Target, a PaaI family thioesterase from Alkalicoccobacillus: MAEKAERTFWGYVGCEVVDVSNQSVEVKLKVEPHHLNLAGILHGGVHATLLDSAMGLHAMIMYPEAKIVTTNLNIHYVAPVEEDVIVRTQIVHQTQTVITTEGKLMNSKNELCALATASFRKA

Starting design, a 64-residue minibinder: SKSFFEKLVEILEKKKEELLKFMLERAEKAKGAKEVRELIKAALKGDGEAMEKFVARLLESFNN

The site centred on a largely hydrophobic target helix carrying Gly56, Leu57, Met60, Ile61 and Met62, with Asp52 and Trp10 nearby. It was flanked by the target's Val17–Val20 strand and by a loop running through Pro64 and Glu65 into the Ile68–Thr70 strand. The structures and binding outcomes here were all predictions, with no measurements behind them.

## Trial 1: A33S

With A33S, computed binding went up relative to the starting design. Binder Ala33, in a loop, had rested against target Glu65, whereas serine only grazed it. Elsewhere, binder Ser61 gained a hydrogen bond to the backbone of target Ala66, and binder Ile11 lost contact with target Val17. The local contacts did not explain the gain. This design became the current lead.

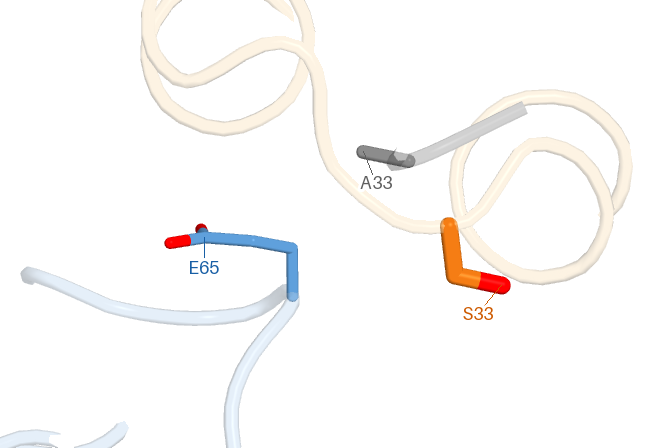
A33S beside target Glu65, with the old side chain gray, the new one orange and the target blue. Dashes in these pictures mark polar contacts in a single prediction; the discussion ignores those that don't recur across predictions.

## Trial 2: R26Q

R26Q left predicted binding essentially unchanged and was not kept. Arg26, in binder helix 2, had hydrogen-bonded to target Gln94 and the Met62 backbone while touching Met62 and Pro64. The shorter glutamine retained only the Pro64 contact, so those hydrogen bonds appeared dispensable in this design.

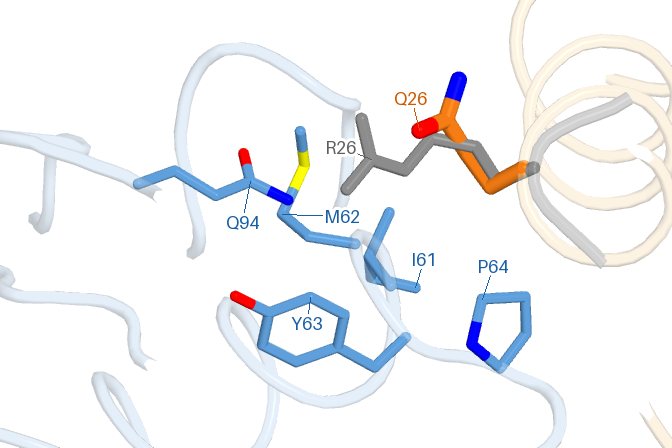
R26Q with target Ile61, Met62, Pro64 and Gln94.

## Trial 3: A56R

A56R was predicted to bind about as well as the current lead, which stayed in place. Ala56, in binder helix 4, had touched target Met1, while arginine found no lasting partner. That contact with the target's N-terminus probably contributed little.

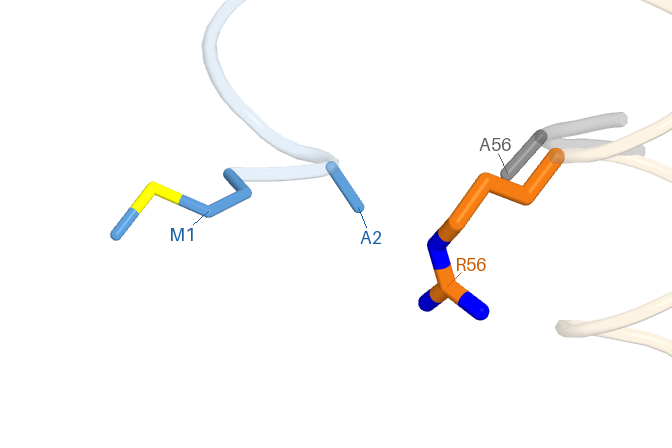
A56R near target Met1 and Ala2.

## Trial 4: F62M

Computed binding held roughly level with F62M, and it was dropped. Phe62, in the binder's tail, had lain against target Trp10, Gly56, Met60, Ile68 and Phe120. Methionine kept the first three and added Ser53, while binder Ser61 lost its bond to target Ala66. A flexible hydrophobic chain seemed an adequate replacement for the ring.

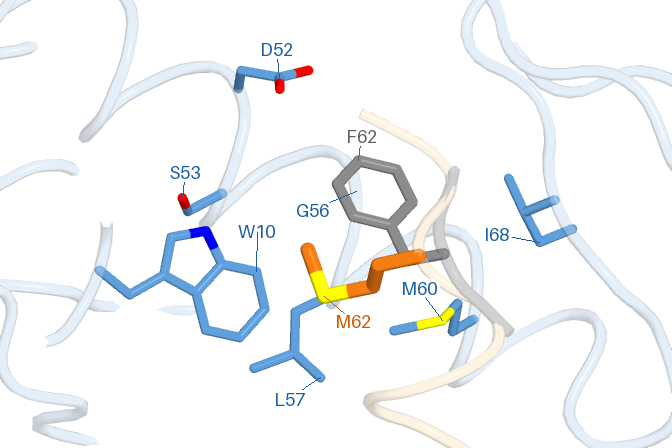
F62M among target Trp10, Ser53, Gly56, Met60 and Ile68.

## Trial 5: L8E+A30F

L8E+A30F was far less likely to bind, by the model, and was discarded. Binder Leu8 had lightly brushed target Val20 and Leu57, and binder Ala30 had sat against target Glu65. The variant could not be placed reliably on the target, so its contacts were unknown. A charge in hydrophobic surroundings or a bulky ring in alanine's space could have disturbed the fold or the interface.

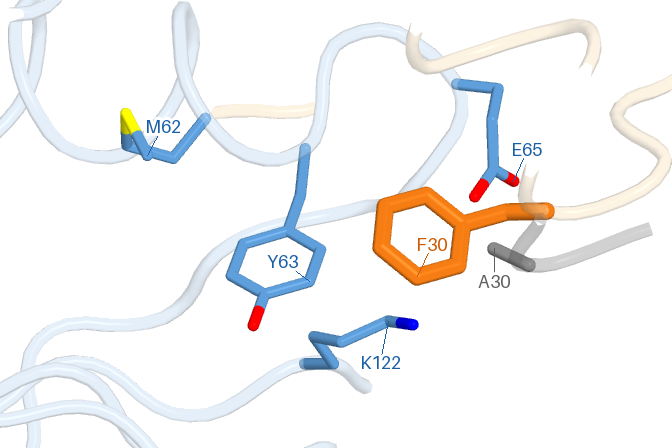
A30F with target Met62, Tyr63, Glu65 and Lys122.

## Trial 6: S3R+N63D

Predicted binding was about the same with S3R+N63D, so the current lead stood. Binder Arg3 touched target Glu6 as serine had, without forming a salt bridge. Binder Asp63 made a backbone-to-backbone hydrogen bond with target Ile68, which asparagine had only skimmed, and binder Phe4 reached target Cys15. The added contacts brought no evident net benefit.

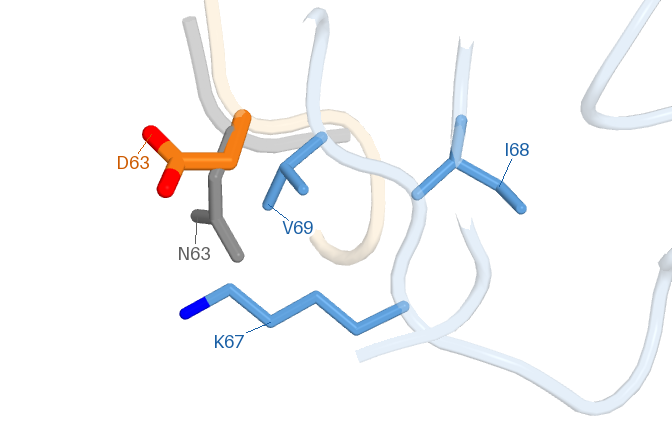
N63D alongside target Lys67, Ile68 and Val69.

## Trial 7: I11Y+S61D+F62Y+N64Q

I11Y+S61D+F62Y+N64Q was expected to reduce affinity sharply and was rejected. Both tyrosines added hydrogen bonds, binder Tyr11 to target Asp19 and Val20, and binder Tyr62 to target Asp52. However, binder Asp61 lacked serine's bond to target Ala66, and Gln64 lacked asparagine's bond to target Asp52. Binder Lys15 also lost its salt bridge to target Asp19 and its bond to the Val20 backbone. The tyrosines may have displaced better partners, though no substitution was isolated.

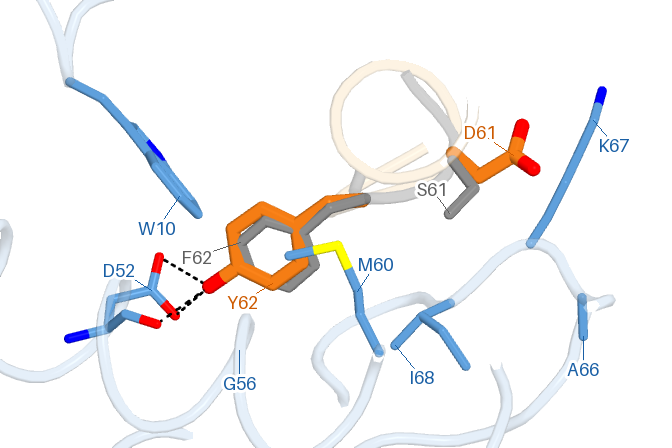
F62Y and S61D with target Trp10, Asp52, Met60, Ala66 and Lys67.

## Trial 8: K7V+K15V+L19V+S33G

Computed binding went down steeply with K7V+K15V+L19V+S33G, and none was kept. Binder Val15 could not replace lysine's bonds to target Asp19 and Val20, and Val19, shorter than leucine, no longer reached target Asn22. Binder Ile11 shifted from target Val20 to Val17, while positions 7 and 33 kept their contacts. Losing the Lys15 salt bridge, as in trial 7, was one plausible cause.

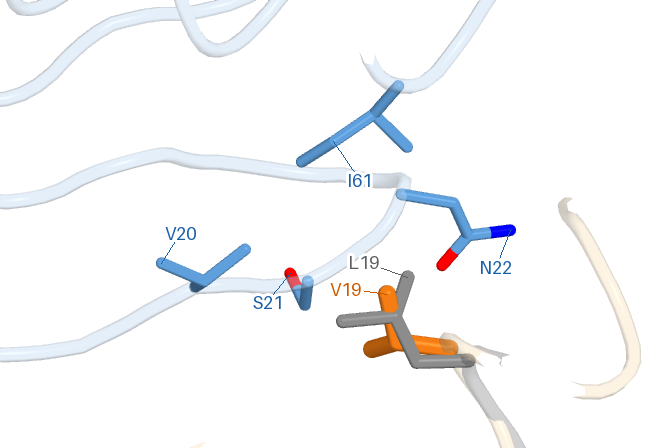
L19V with target Val20, Ser21, Asn22 and Ile61.

## Trial 9: L8P+F54M

L8P+F54M was predicted to bind far worse and was set aside. Binder Leu8 had grazed target Val20 and Leu57, and binder Phe54 had leaned on target Pro64, but neither replacement held a contact. The binder shifted, gaining contacts around target Ile61, Pro64 and Glu65 while its N-terminal region lost others. Proline lacks the backbone NH that a helix needs, so it may have distorted helix 1. Both variants lacking Leu8 fared badly, hinting at a structural role.

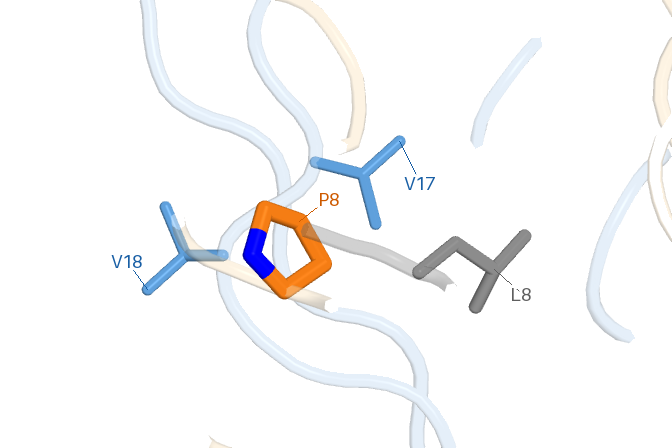
L8P near target Val17 and Val18, with the old binder laid onto the new pose.

## Trial 10: S3V+L19I+L58Y+N63I

Predicted binding was greatly reduced by S3V+L19I+L58Y+N63I, leaving the current lead in place. Binder Leu58 had nestled against target Met60 and Pro64. Tyrosine gave up Pro64 and hydrogen-bonded to the target backbone at Leu57 and Ile61, while binder Val36, Phe54 and Ser61 lost contacts with the target's Pro64–Ala66 loop. The larger ring may have pried that region apart.

Blame remained uncertain, since binder Val3 also moved from target Glu6 to Ala2, binder Ile19 lost target Asn22, and binder Ile63 engaged target Lys67–Val69.

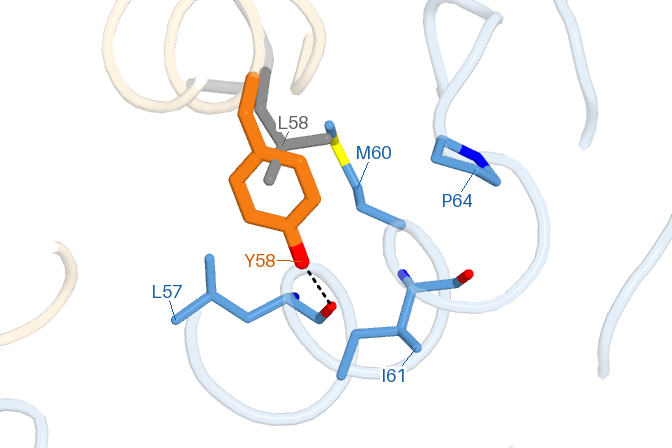
L58Y with target Leu57, Met60, Ile61 and Pro64.

## Trial 11: K7R+F22I+R37K+N63L

K7R+F22I+R37K+N63L was expected to enhance affinity, and all four joined A33S in the current lead. Binder Lys7 had simply touched target Val17, whereas arginine, with more hydrogen-bond donors, also bonded to the Val17 and Val18 backbone. Binder Leu63 settled against target Lys67 and paired backbones with Ile68, although that pairing had brought no gain in trial 6.

Binder Ile22 kept target Asn22 but gave up phenylalanine's contacts with Ile61 and Met62. This perhaps made room for binder Arg26, whose hydrogen bonds moved to target Asn22 and the Ile61 backbone. The backbone of binder Glu18 also bonded to Asn22, while binder Lys37 stayed off the interface. No single substitution could be credited.

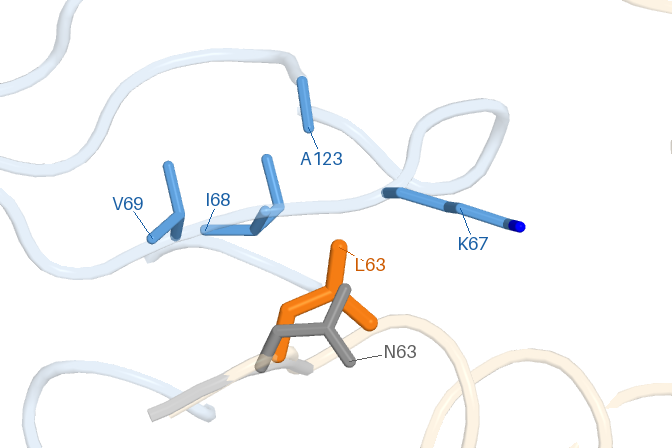
N63L beside target Lys67, Ile68, Val69 and Ala123.

## Trial 12: R26Q+R57Y

With R26Q+R57Y, computed binding went down markedly, and the pair was not kept. Binder Gln26 retained only target Pro64, losing arginine's bonds to Asn22 and Ile61, and the bond from binder Glu18 went too. Binder Tyr57 engaged target Glu65, where arginine had held no stable contact. R26Q had been harmless in trial 2, so Arg26 may have mattered more with its new partners, though this trial could not clear Tyr57.

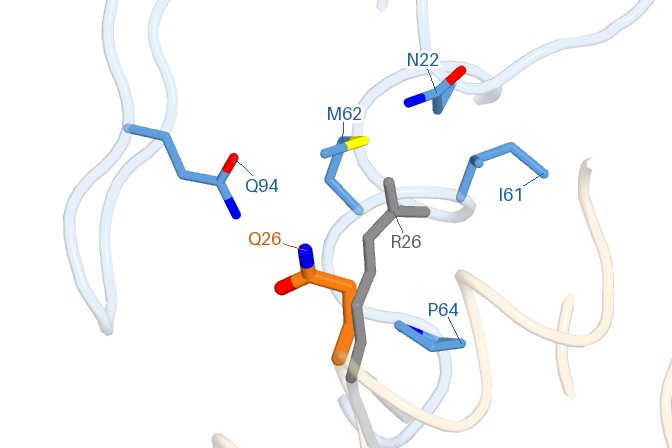
R26Q with target Asn22, Ile61, Met62 and Pro64.

## Trial 13: I22F+M23Q

I22F+M23Q was much less likely to bind, by the model, and was dropped. Binder Met23 had covered target Ile61 and Pro64, but polar glutamine reached only Pro64. The restored binder Phe22 regained target Met62, while binder Arg26 swung back to the Met62 backbone and the hydrogen bonds to target Asn22 disappeared. Uncovering hydrophobic Ile61 or undoing that network could each have contributed.

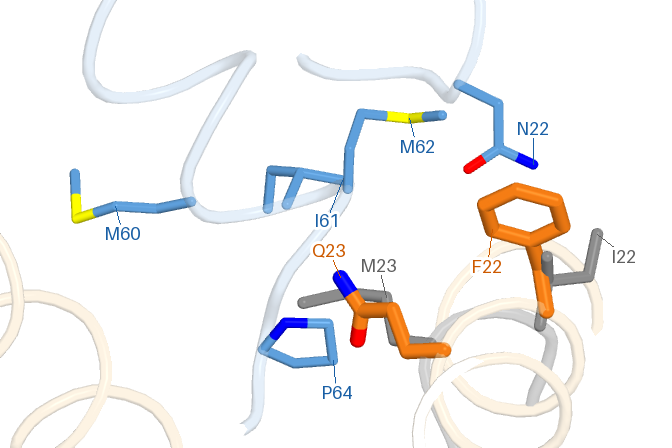
M23Q and I22F with target Asn22, Ile61, Met62 and Pro64.

## Trial 14: R57Y+F62K

Predicted binding was improved by R57Y+F62K, and both entered the current lead. Binder Lys62 gave up phenylalanine's contact with target Trp10 but kept Gly56, Met60, Ile68 and Phe120, adding a salt bridge to Asp52 and a hydrogen bond to Thr70. Lysine's hydrocarbon stem and charged tip seemed suited to a greasy patch edged by an acid. Binder Asn64 moved from target Asp52 to Val69 and Thr70.

Binder Tyr57 again lay against target Glu65 and bonded to its backbone. Its share of the gain was unknown, but its presence here pointed to R26Q as the likelier liability in trial 12.

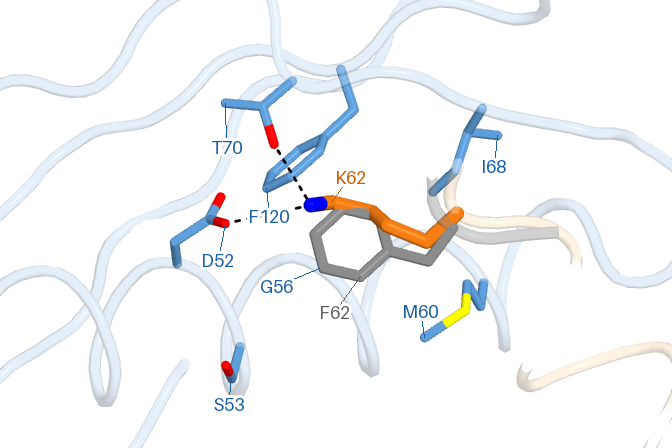
F62K among target Asp52, Gly56, Met60, Ile68, Thr70 and Phe120.

## Trial 15: M23L+R26K+K62H+N64F

M23L+R26K+K62H+N64F was predicted to bind much worse and was rejected. Binder His62, shorter than lysine and usually neutral, kept the bond to target Thr70 but lost the Asp52 salt bridge and contacts with Gly56 and Phe120. Binder Lys26 bonded to target Asn22 without also bridging to Ile61. Binder Leu23 preserved methionine's contacts, and binder Phe64 stayed on the target strand, making positions 62 and 26 the likelier causes.

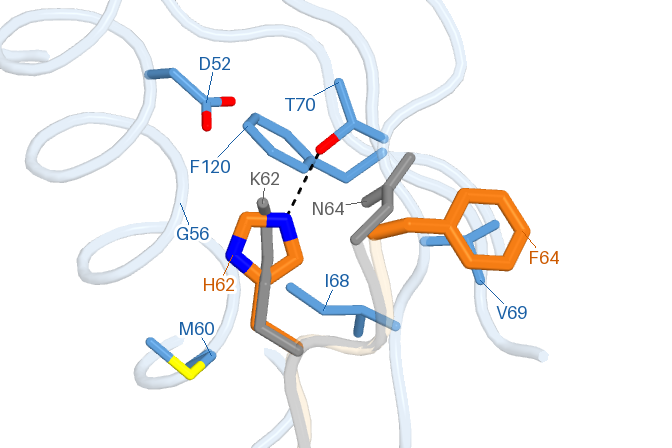
K62H and N64F with target Asp52, Met60, Ile68, Val69 and Thr70.

## Trial 16: E6V+L58Y

Computed binding went down with E6V+L58Y, so the current lead was retained. Binder Val6 made weaker contact with target Ala2 than glutamate had. Binder Tyr58 again left target Pro64 and bonded to the Leu57 backbone, while binder Phe4 and Phe54 lost target Leu57 and Pro64, respectively. As in trial 10, tyrosine may have crowded its neighbours.

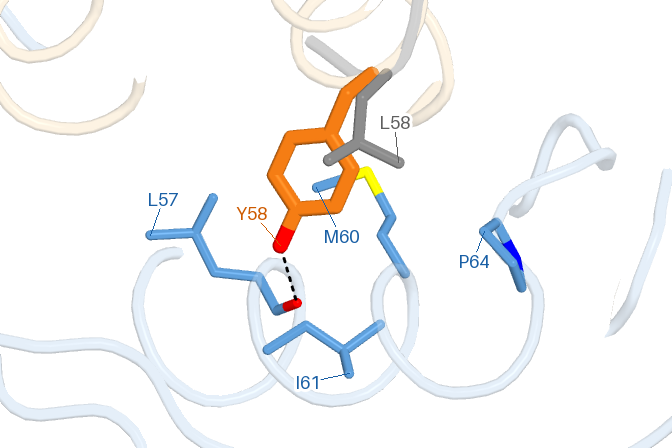
L58Y amid target Leu57, Met60, Ile61 and Pro64.

## The final design and what the target favored

The best design came from trial 14, carried K7R+F22I+A33S+R37K+R57Y+F62K+N63L, and was predicted to bind far better than the start, with a confidently modelled interface.

Final sequence: SKSFFERLVEILEKKKEELLKIMLERAEKAKGSKEVKELIKAALKGDGEAMEKFVAYLLESKLN

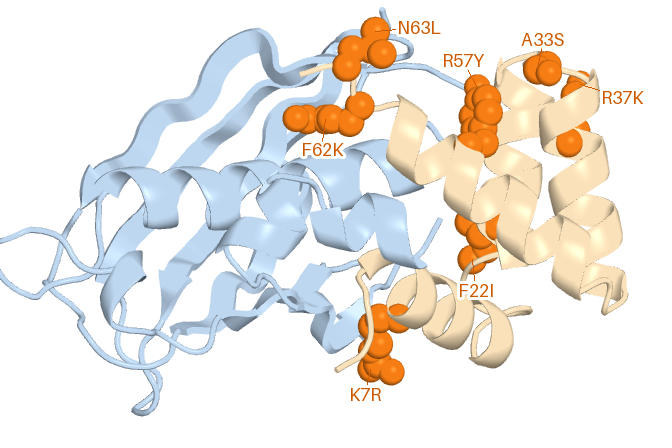
The final complex, with the target pale blue, the binder pale orange and side chains that differ from the start as orange spheres.

The predictions favored a hydrophobic centre, with binder Phe4, Met23, Phe54 and Leu58 covering target Trp10, Leu57, Met60, Ile61 and Pro64. Around it, they favored long, basic binder side chains with specific partners: Arg7 for the target's Val17–Val18 backbone, Lys15 for target Asp19, and Lys62 for target Asp52. Binder Arg26 bridged target Asn22 and Ile61 when position 22 held isoleucine rather than phenylalanine. Binder Tyr57 met target Glu65, while the tail followed the target's Ile68–Thr70 strand through backbone hydrogen bonds.

The predictions disfavored designs with glutamate or proline at binder position 8, glutamine at 23 or tyrosine at 58, and those that broke either lysine's salt bridge or the Arg26 bridge. These lessons were inferred from combined substitutions, so they were less certain for any one residue. Extra hydrogen bonds often failed to improve predicted binding when existing packing or charge pairs were lost along the way.